The binder covered a stretch of β-sheet on a bacterial thioesterase, along with a neighbouring helix and the enzyme's N-terminal tail. This surface mixed hydrophobic side chains with exposed backbone and charged groups. All structures and outcomes here were computed, and none was measured in an assay.

Target sequence: MARVTLDLPEQFIYTHTINVRMTDLNTGKHVGNDQMISLLSEARYRFFCHIGFDQFDTDKQSIVVTDLVATYKTESFAQDDLQFEVGLMDFNKYGADLIFRVSKQPGGQLVVLAKQGFVFFDHQSHAIMPVPTAFREQFADLA

Starting binder: MSEIERELRKAFREMKREAKKNGNTLEGFQKMVTKFFEEYAEDFTNEEYREYKRVALELLLELTQ

Modelled complex:
């Protein structure tokens, strides 16, 4: 196999829709790779807020993205509605992988599959830390 | 050592040098990961992706110890 193939989780556990703005476009008038990374970051932020983990609480804990990979299937344009389905998979001692399936609405045309590995970071000890107990328990059925 | 691993370790050394001047190594690491991904967004094989993940975690552990 020449290119990465991304395994999908058994289920996606969060969904958010983003309407593509003209400011999300590159000079070729479509969503480029760097703009898609920014949209993925927004979906990630909203996912963590949804589950009760505000990654901007610098007094406690945050996440650190360690790797990113994507497979791009279809271009996106201004005013497209993109559905971001978010899942968790591949848990380890320090974190997990986020998996994103991005599709156009309506119709469901696949735009991007993306995966981001992350670890938890403790701001008081200034070190990476094991997956917090509350997070692990919240997602025990996925581990 | 793959070319991707060599380039990532090179980027990490450069990031560390700059972060010592600026004092924000974790933010530097995040920027390095993002920039590296933008450059290599669709070029990985499965083997290269696993190697990239392993190396990135190794480097972050080194940075935070």
């Amino acid at each position: 196999m020449a290119r990465v193939t991304l395994d999908l989780p058994e289920q996606f556990i969060y969904t958010h829709t983003i309407n593509v703005r003209m400011t999300d476009l590159n000079t070729g008038k479509h969503v480029g790779n760097d703009q898609m990374i920014s949209l993925l970051s927004e979906a990630r932020y909203r996912f963590f807020c949804h589950i009760g983990f505000d990654q901007f609480d610098t007094d406690k804990q945050s996440i650190v993205v360690t790797d990113l990979v994507a497979t791009y299937k279809t271009e996106s344009f201004a005013q497209d509605d993109l559905q971001f389905e978010v899942g968790l998979m591949d848990f380890n001692k320090y974190g997990a992988d986020l998996i994103f399936r991005v599709s156009k609405q309506p119709g469901g045309q696949l735009v991007v599959l993306a995966k981001q590995g992350f670890v938890f970071f403790d701001h008081q000890s200034h070190a990476i830390m094991p997956v917090p107990t509350a997070f692990r328990e919240q997602f025990a059925d996925l581990a | 050592m793959s070319e991707i691993e060599r380039e990532l370790r090179k980027a990490f050394r450069e990031m560390k040098r700059e972060a010592k001047k600026n004092g924000n190594t974790l933010e530097g690491f995040q920027k390095m990961v993002t920039k590296f991904f933008e450059e290599y967004a669709e070029d990985f094989t499965n083997e290269e992706y696993r190697e990239y993940k392993r190396v990135a975690l190794e480097l972050l552990l080194e940075l935070t110890q």

The binder's second and third helices lay across the target strand running from Val64 to Ala70, while the loop between them hydrogen-bonded to the target's tail. Substitutions below always refer to the binder.

Trial 1 combined Phe37→His, Glu38→Asp, Lys53→Arg and Leu60→Glu, which were predicted to hurt binding severely. No reliable complex emerged. Binder Phe37 and Leu60 had rested on hydrophobic target residues, so making them polar may have been costly, but no single substitution could be blamed.

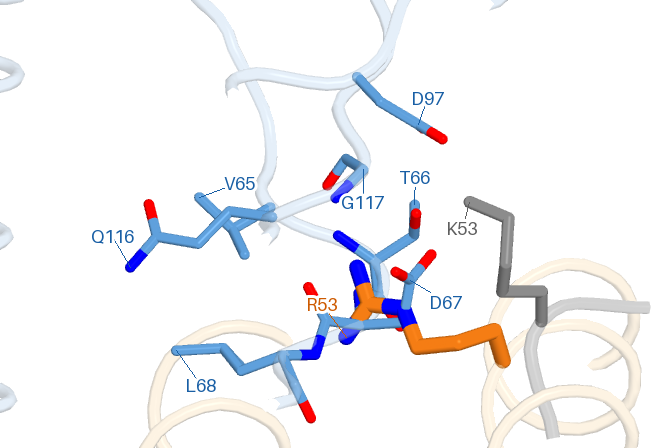
Lys53→Arg laid onto the earlier design's pose near target Asp67 and Asp97, with the old side chain gray, the new one orange and target residues blue. These views use one predicted model apiece and draw its polar contacts as dashes; only those that persist from model to model count as bonds in the text.

With Glu42→Trp, Tyr49→Arg and Leu60→Tyr in trial 2, the binder likely ranked far below the starting design. Its placement was again uncertain. Binder Tyr49 had lain against target Val4, Val69 and Lys115, a plausibly poor setting for a positive charge.

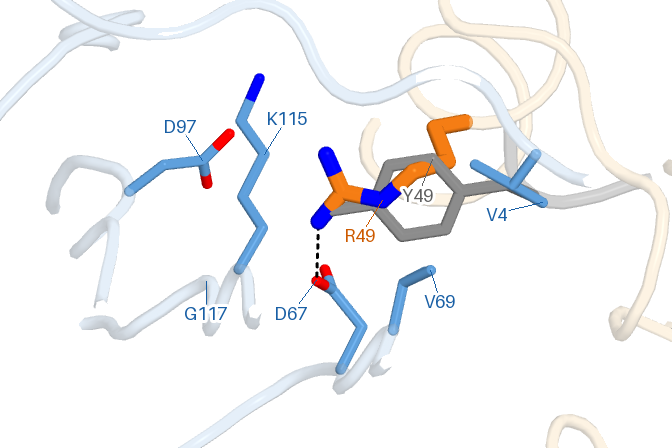
Tyr49→Arg with target Val4, Asp67, Val69 and Lys115.

Upon Leu57→Phe in trial 3, the complex was predicted to form much more readily. The leucine had only grazed target Val119, whereas phenylalanine reached Tyr94, Val119 and Ile128. The larger ring apparently filled a hydrophobic space, and this became the best design so far.

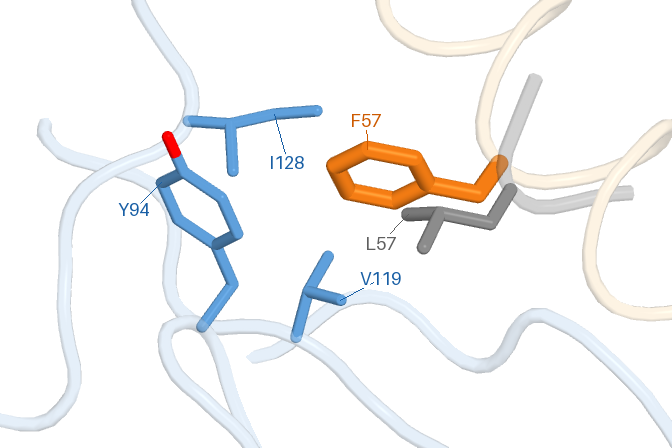
Leu57→Phe with target Tyr94, Val119 and Ile128.

Modelling Thr64→Val in trial 4 suggested far poorer binding. The threonine had touched target Phe121, and the variant could not be placed with confidence. The contacts did not explain so large a loss from so similar a side chain.

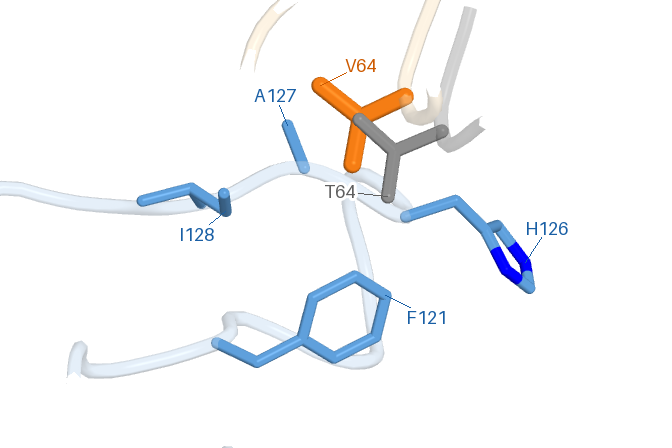
Thr64→Val with target Phe121, His126 and Ile128.

Trial 5 brought Gln30→Glu, Phe37→Tyr, Glu38→Leu and Tyr52→Phe, which together helped predicted binding. Binder Tyr37 contacted target Ile37, Leu68 and Val69 and added a hydrogen bond to the Ala70 backbone. Binder Leu38 lay against target Asn33, Asp34 and Ile37, removing a negative charge from beside Asp34. The binder's Phe52 settled on target Asp67, and its Glu30 kept the glutamine's contacts. The new bond and the relieved repulsion were both plausible contributors, and all four substitutions were carried forward.

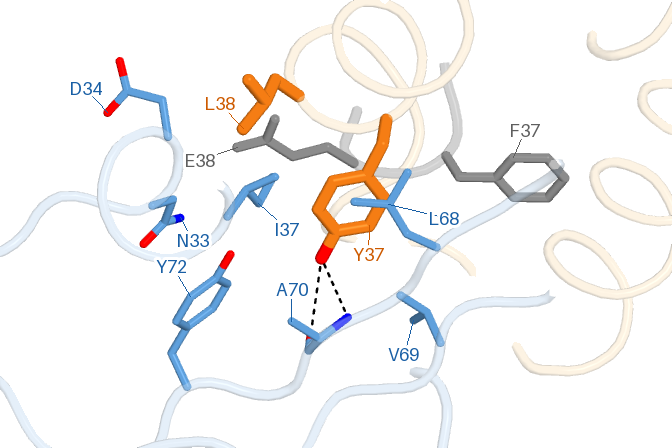
Phe37→Tyr and Glu38→Leu with target Asn33, Asp34, Ile37, Leu68 and Ala70.

With Glu42→Gln, Ala56→Ser and Thr64→Val in trial 6, the binder likely ranked above the best design so far. Binder Gln42 kept a hydrogen bond to target Asn33, and Ser56 made one to the target's Thr66 backbone, which alanine could not. The binder's Val64 touched target Ile128 as well as Phe121. All three were kept. Since the same valine had fared badly alone, its effect seemed to depend on the rest of the design.

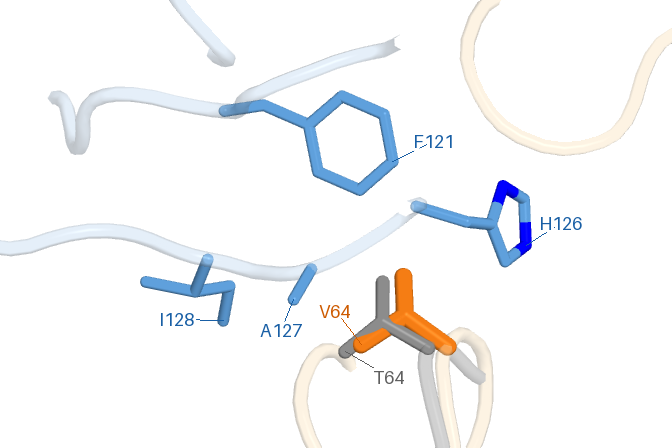
Thr64→Val with target Phe121 and Ile128.

Upon Tyr37→His, Asp43→Glu, Phe57→Tyr and Leu61→Phe in trial 7, the modelled complex formed less readily. Binder His37 hydrogen-bonded to target Tyr72 and the Leu68 backbone, but gave up Ile37 and the Ala70 bond. Binder Tyr57 traded contact with target Tyr94 for a bond to Asn92. The binder's Phe61 reached Tyr94 instead, and its Glu43 formed a salt bridge with target Arg3. The new polar links evidently did not repay the losses, which included binder Phe29's contacts with the strand.

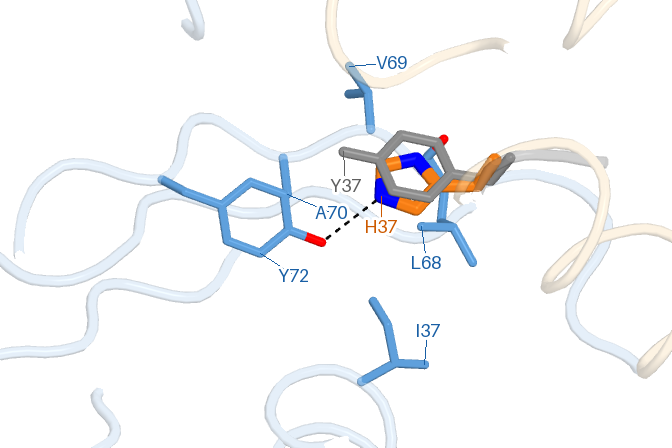
Tyr37→His with target Ile37, Leu68, Ala70 and Tyr72.

Modelling Val33→Tyr, Gln42→His and Phe52→Lys in trial 8 suggested much poorer binding. The binder shifted, its positions 33 and 52 both lost target Asp67, and His42 lacked the bond to target Asn33. A tyrosine may have been too bulky for the valine's place against the strand, though it was not tested alone.

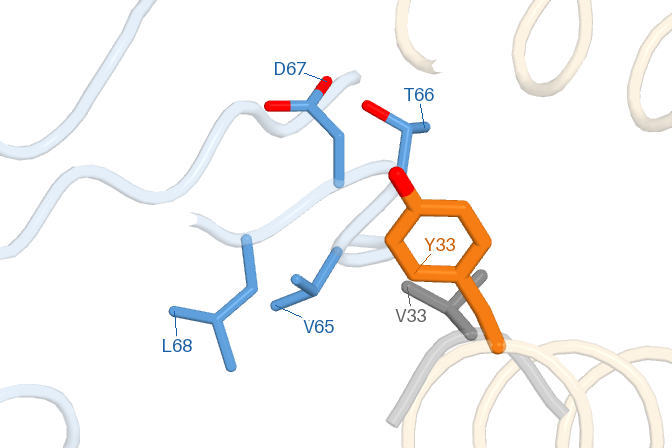
Val33→Tyr with target Thr66 and Asp67.

In trial 9, Leu26→Phe, Val33→Lys, Phe52→Tyr and Lys53→Met sharply hurt predicted binding. Methionine could not keep the lysine's salt bridges to target Asp67 and Asp97, a likely cost. Binder Lys33 bonded to the target's Thr66 backbone but no longer rested on Asp67, which binder Tyr52 only brushed. Binder Phe26 kept the leucine's partners.

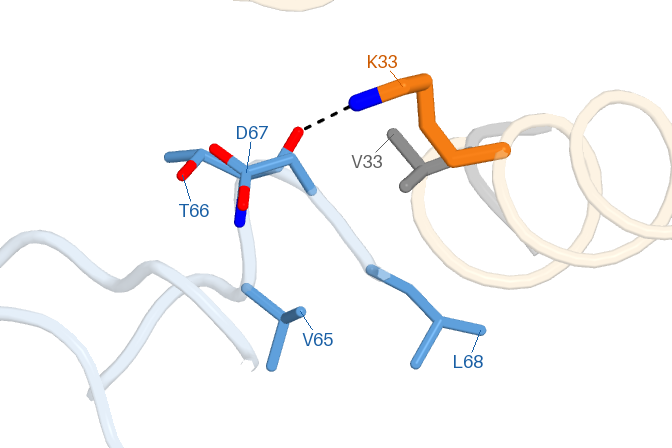
Val33→Lys with target Thr66 and Asp67.

With Leu60→His alone in trial 10, the binder likely ranked far below the best design so far. Leucine had spanned target Val64 and Ile128, while histidine left both for Thr66. Binder Glu30 also lost its bond to the target's Val65 backbone. A polar ring seemed ill suited to this greasy patch.

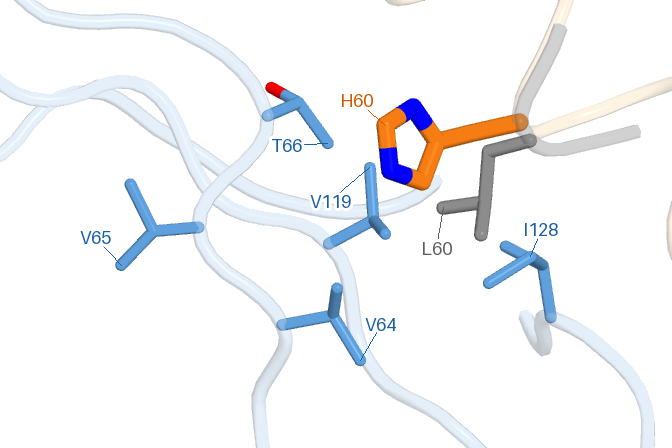
Leu60→His with target Val64, Thr66 and Ile128.

Upon Tyr49→Arg in trial 11, the complex was expected to form less readily. Tyrosine had covered target Asp67, Leu68 and Val69 and hydrogen-bonded to Asp67. Arginine kept only Val69 and brought its charge close to target Lys115, so lost packing and repulsion probably both mattered.

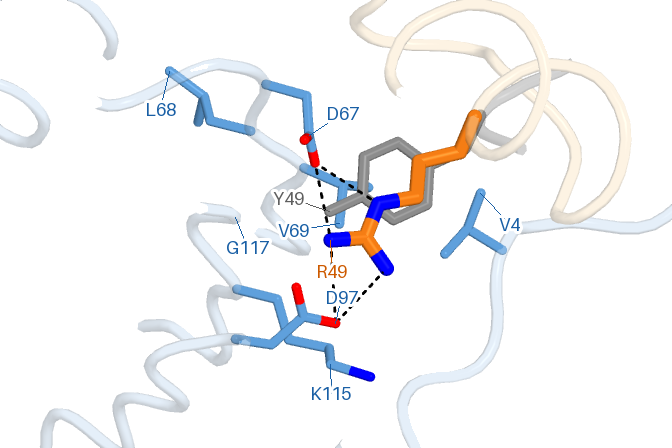
Tyr49→Arg with target Asp67, Leu68, Val69 and Lys115.

Modelling Leu26→Tyr, Tyr37→His, Phe52→His and Leu61→Phe in trial 12 suggested far poorer binding. Binder Tyr26, His37 and His52 gained hydrogen bonds to target His126, Tyr72 and the Leu68 backbone, respectively, and binder Phe61 reached target Tyr94. However, the Ala70 bond disappeared, and binder positions 26, 29 and 30 all left target Val64. Uncovering that hydrophobic residue may have outweighed the gains.

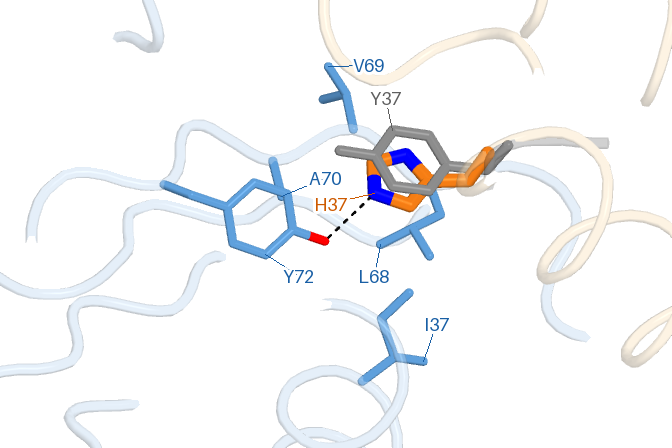
Tyr37→His with target Ile37, Ala70 and Tyr72.

The Val33→Met substitution of trial 13 was predicted to hurt binding. Methionine extended the valine's contact with target Thr66 and Asp67 to Val65 and Leu68, but binder Phe29 lost Thr66. Together with the tyrosine and lysine variants, this suggested that larger side chains here crowded the helix against the strand.

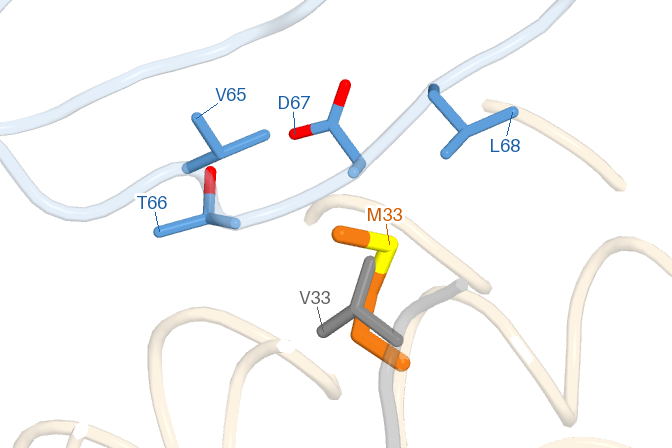
Val33→Met with target Val65, Thr66, Asp67 and Leu68.

With Phe52→Ile, Ser56→Leu, Phe57→Asp and Val64→Gly in trial 14, the binder likely ranked far below the best design so far. Aspartate gave up target Tyr94 and Val119 and put a like charge near Asp67. Binder Leu56 touched Asp67 but could not supply the serine's hydrogen bond, and neither Ile52 nor Gly64 held a lasting contact with the target. Any of these losses could have contributed.

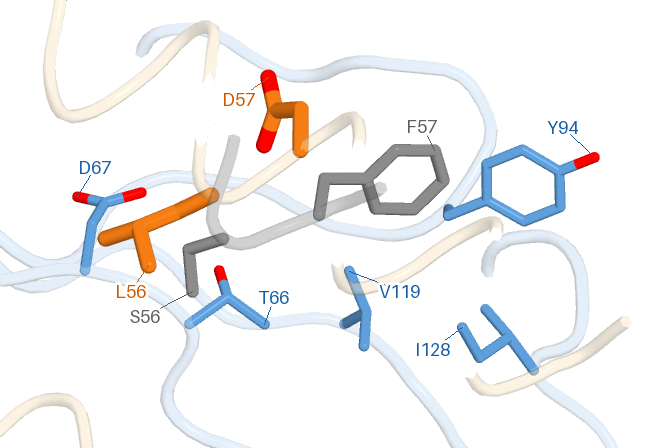
Phe57→Asp and Ser56→Leu with target Thr66, Asp67, Tyr94 and Val119.

Upon Lys10→Arg, Thr34→Asp, Leu61→Glu and Gln65→Ser in trial 15, the modelled complex formed about as readily as before. Binder positions 10 and 65 stayed clear of the target, Asp34 loosened the threonine's contact with target Ile37, and Glu61 still touched target Ile128. These positions appeared tolerant, but the substitutions were not adopted.

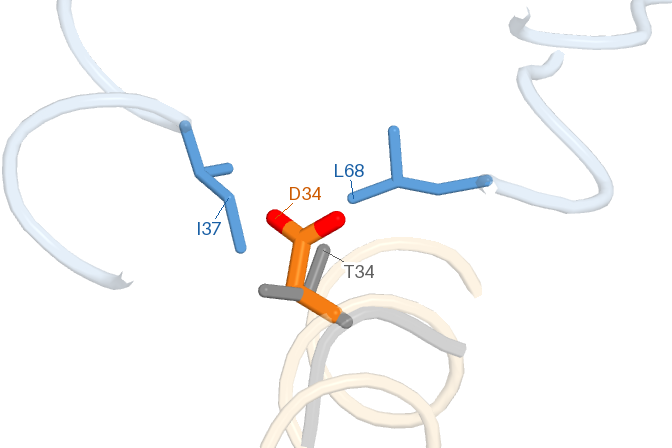
Thr34→Asp with target Ile37 and Leu68.

Modelling Leu26→Phe, Lys53→Gln, Ser56→Glu and Leu60→Lys in trial 16 suggested much poorer binding. No dependable binding arrangement was found. The set removed the lysine that paired with target Asp67 and Asp97, added an acid nearby and put a charge at the hydrophobic position 60, all plausible liabilities.

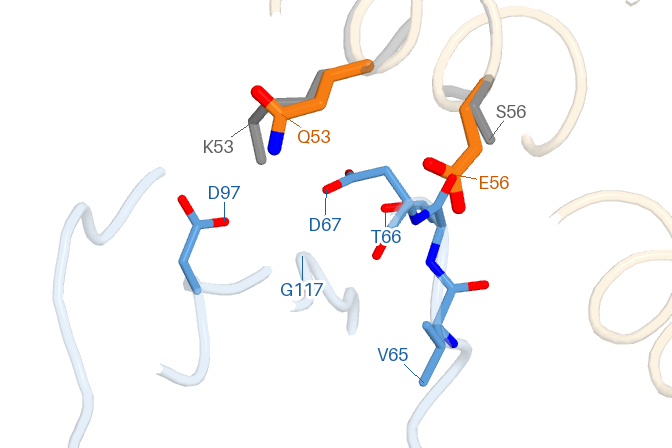
Lys53→Gln and Ser56→Glu laid onto the earlier design's pose, with target Thr66, Asp67 and Asp97.

In trial 17, Leu60→Tyr hurt predicted binding. Tyrosine kept target Val64 and Ile128 and added Thr66 and Val119, while binder Phe29 lost target Val64. The larger ring may have displaced its neighbour, so touching more of the target brought no benefit.

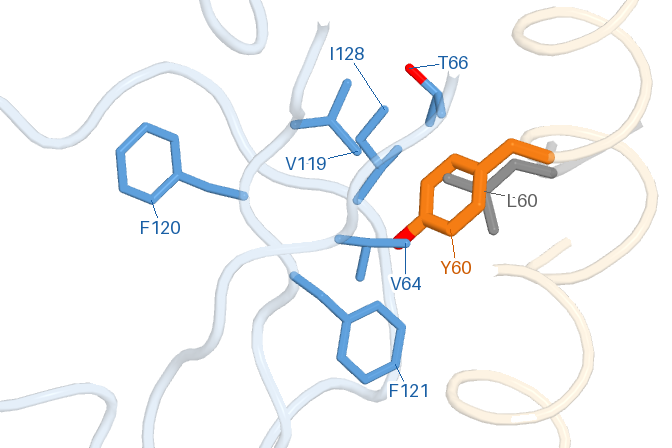
Leu60→Tyr with target Val64, Thr66, Val119 and Ile128.

The best design overall was that of trial 6, carrying Gln30→Glu, Phe37→Tyr, Glu38→Leu, Glu42→Gln, Tyr52→Phe, Ala56→Ser, Leu57→Phe and Thr64→Val. It was predicted to bind far better than the start, with a confidently modelled interface.

Final binder: MSEIERELRKAFREMKREAKKNGNTLEGFEKMVTKFYLEYAQDFTNEEYREFKRVSFELLLELVQ

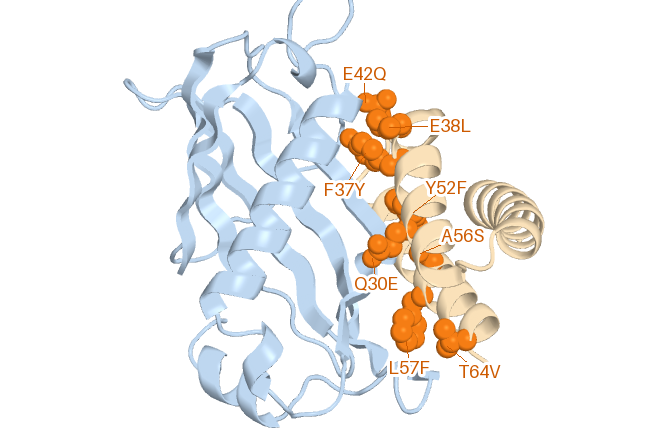
The final complex, with the target pale blue, the binder pale orange and side chains that differ from the start as orange spheres.

The predictions favored well-fitted hydrophobic cover of target Val64, Tyr94, Val119, Phe121 and Ile128. On the binder, the clearest preferences, each supported by single substitutions, were phenylalanine at 57, leucine at 60, a compact valine at 33 and tyrosine at 49, which both packed on the strand and bonded to target Asp67. Binder Leu26 and Phe29 covered target Val64, and the connecting loop held the target's tail through backbone hydrogen bonds.

Grouped substitutions gave less direct support to binder Lys53 between target Asp67 and Asp97, Tyr37 and Ser56 bonding to the strand's backbone, Phe52 over target Asp67, and an uncharged Leu38 beside target Asp34. The predictions disfavored larger residues at binder position 33, polar or bulky ones at 60, and like charges near target Asp67 or Lys115. New hydrogen bonds or extra contacts did not compensate in designs where binder Phe29 lost contact with the strand.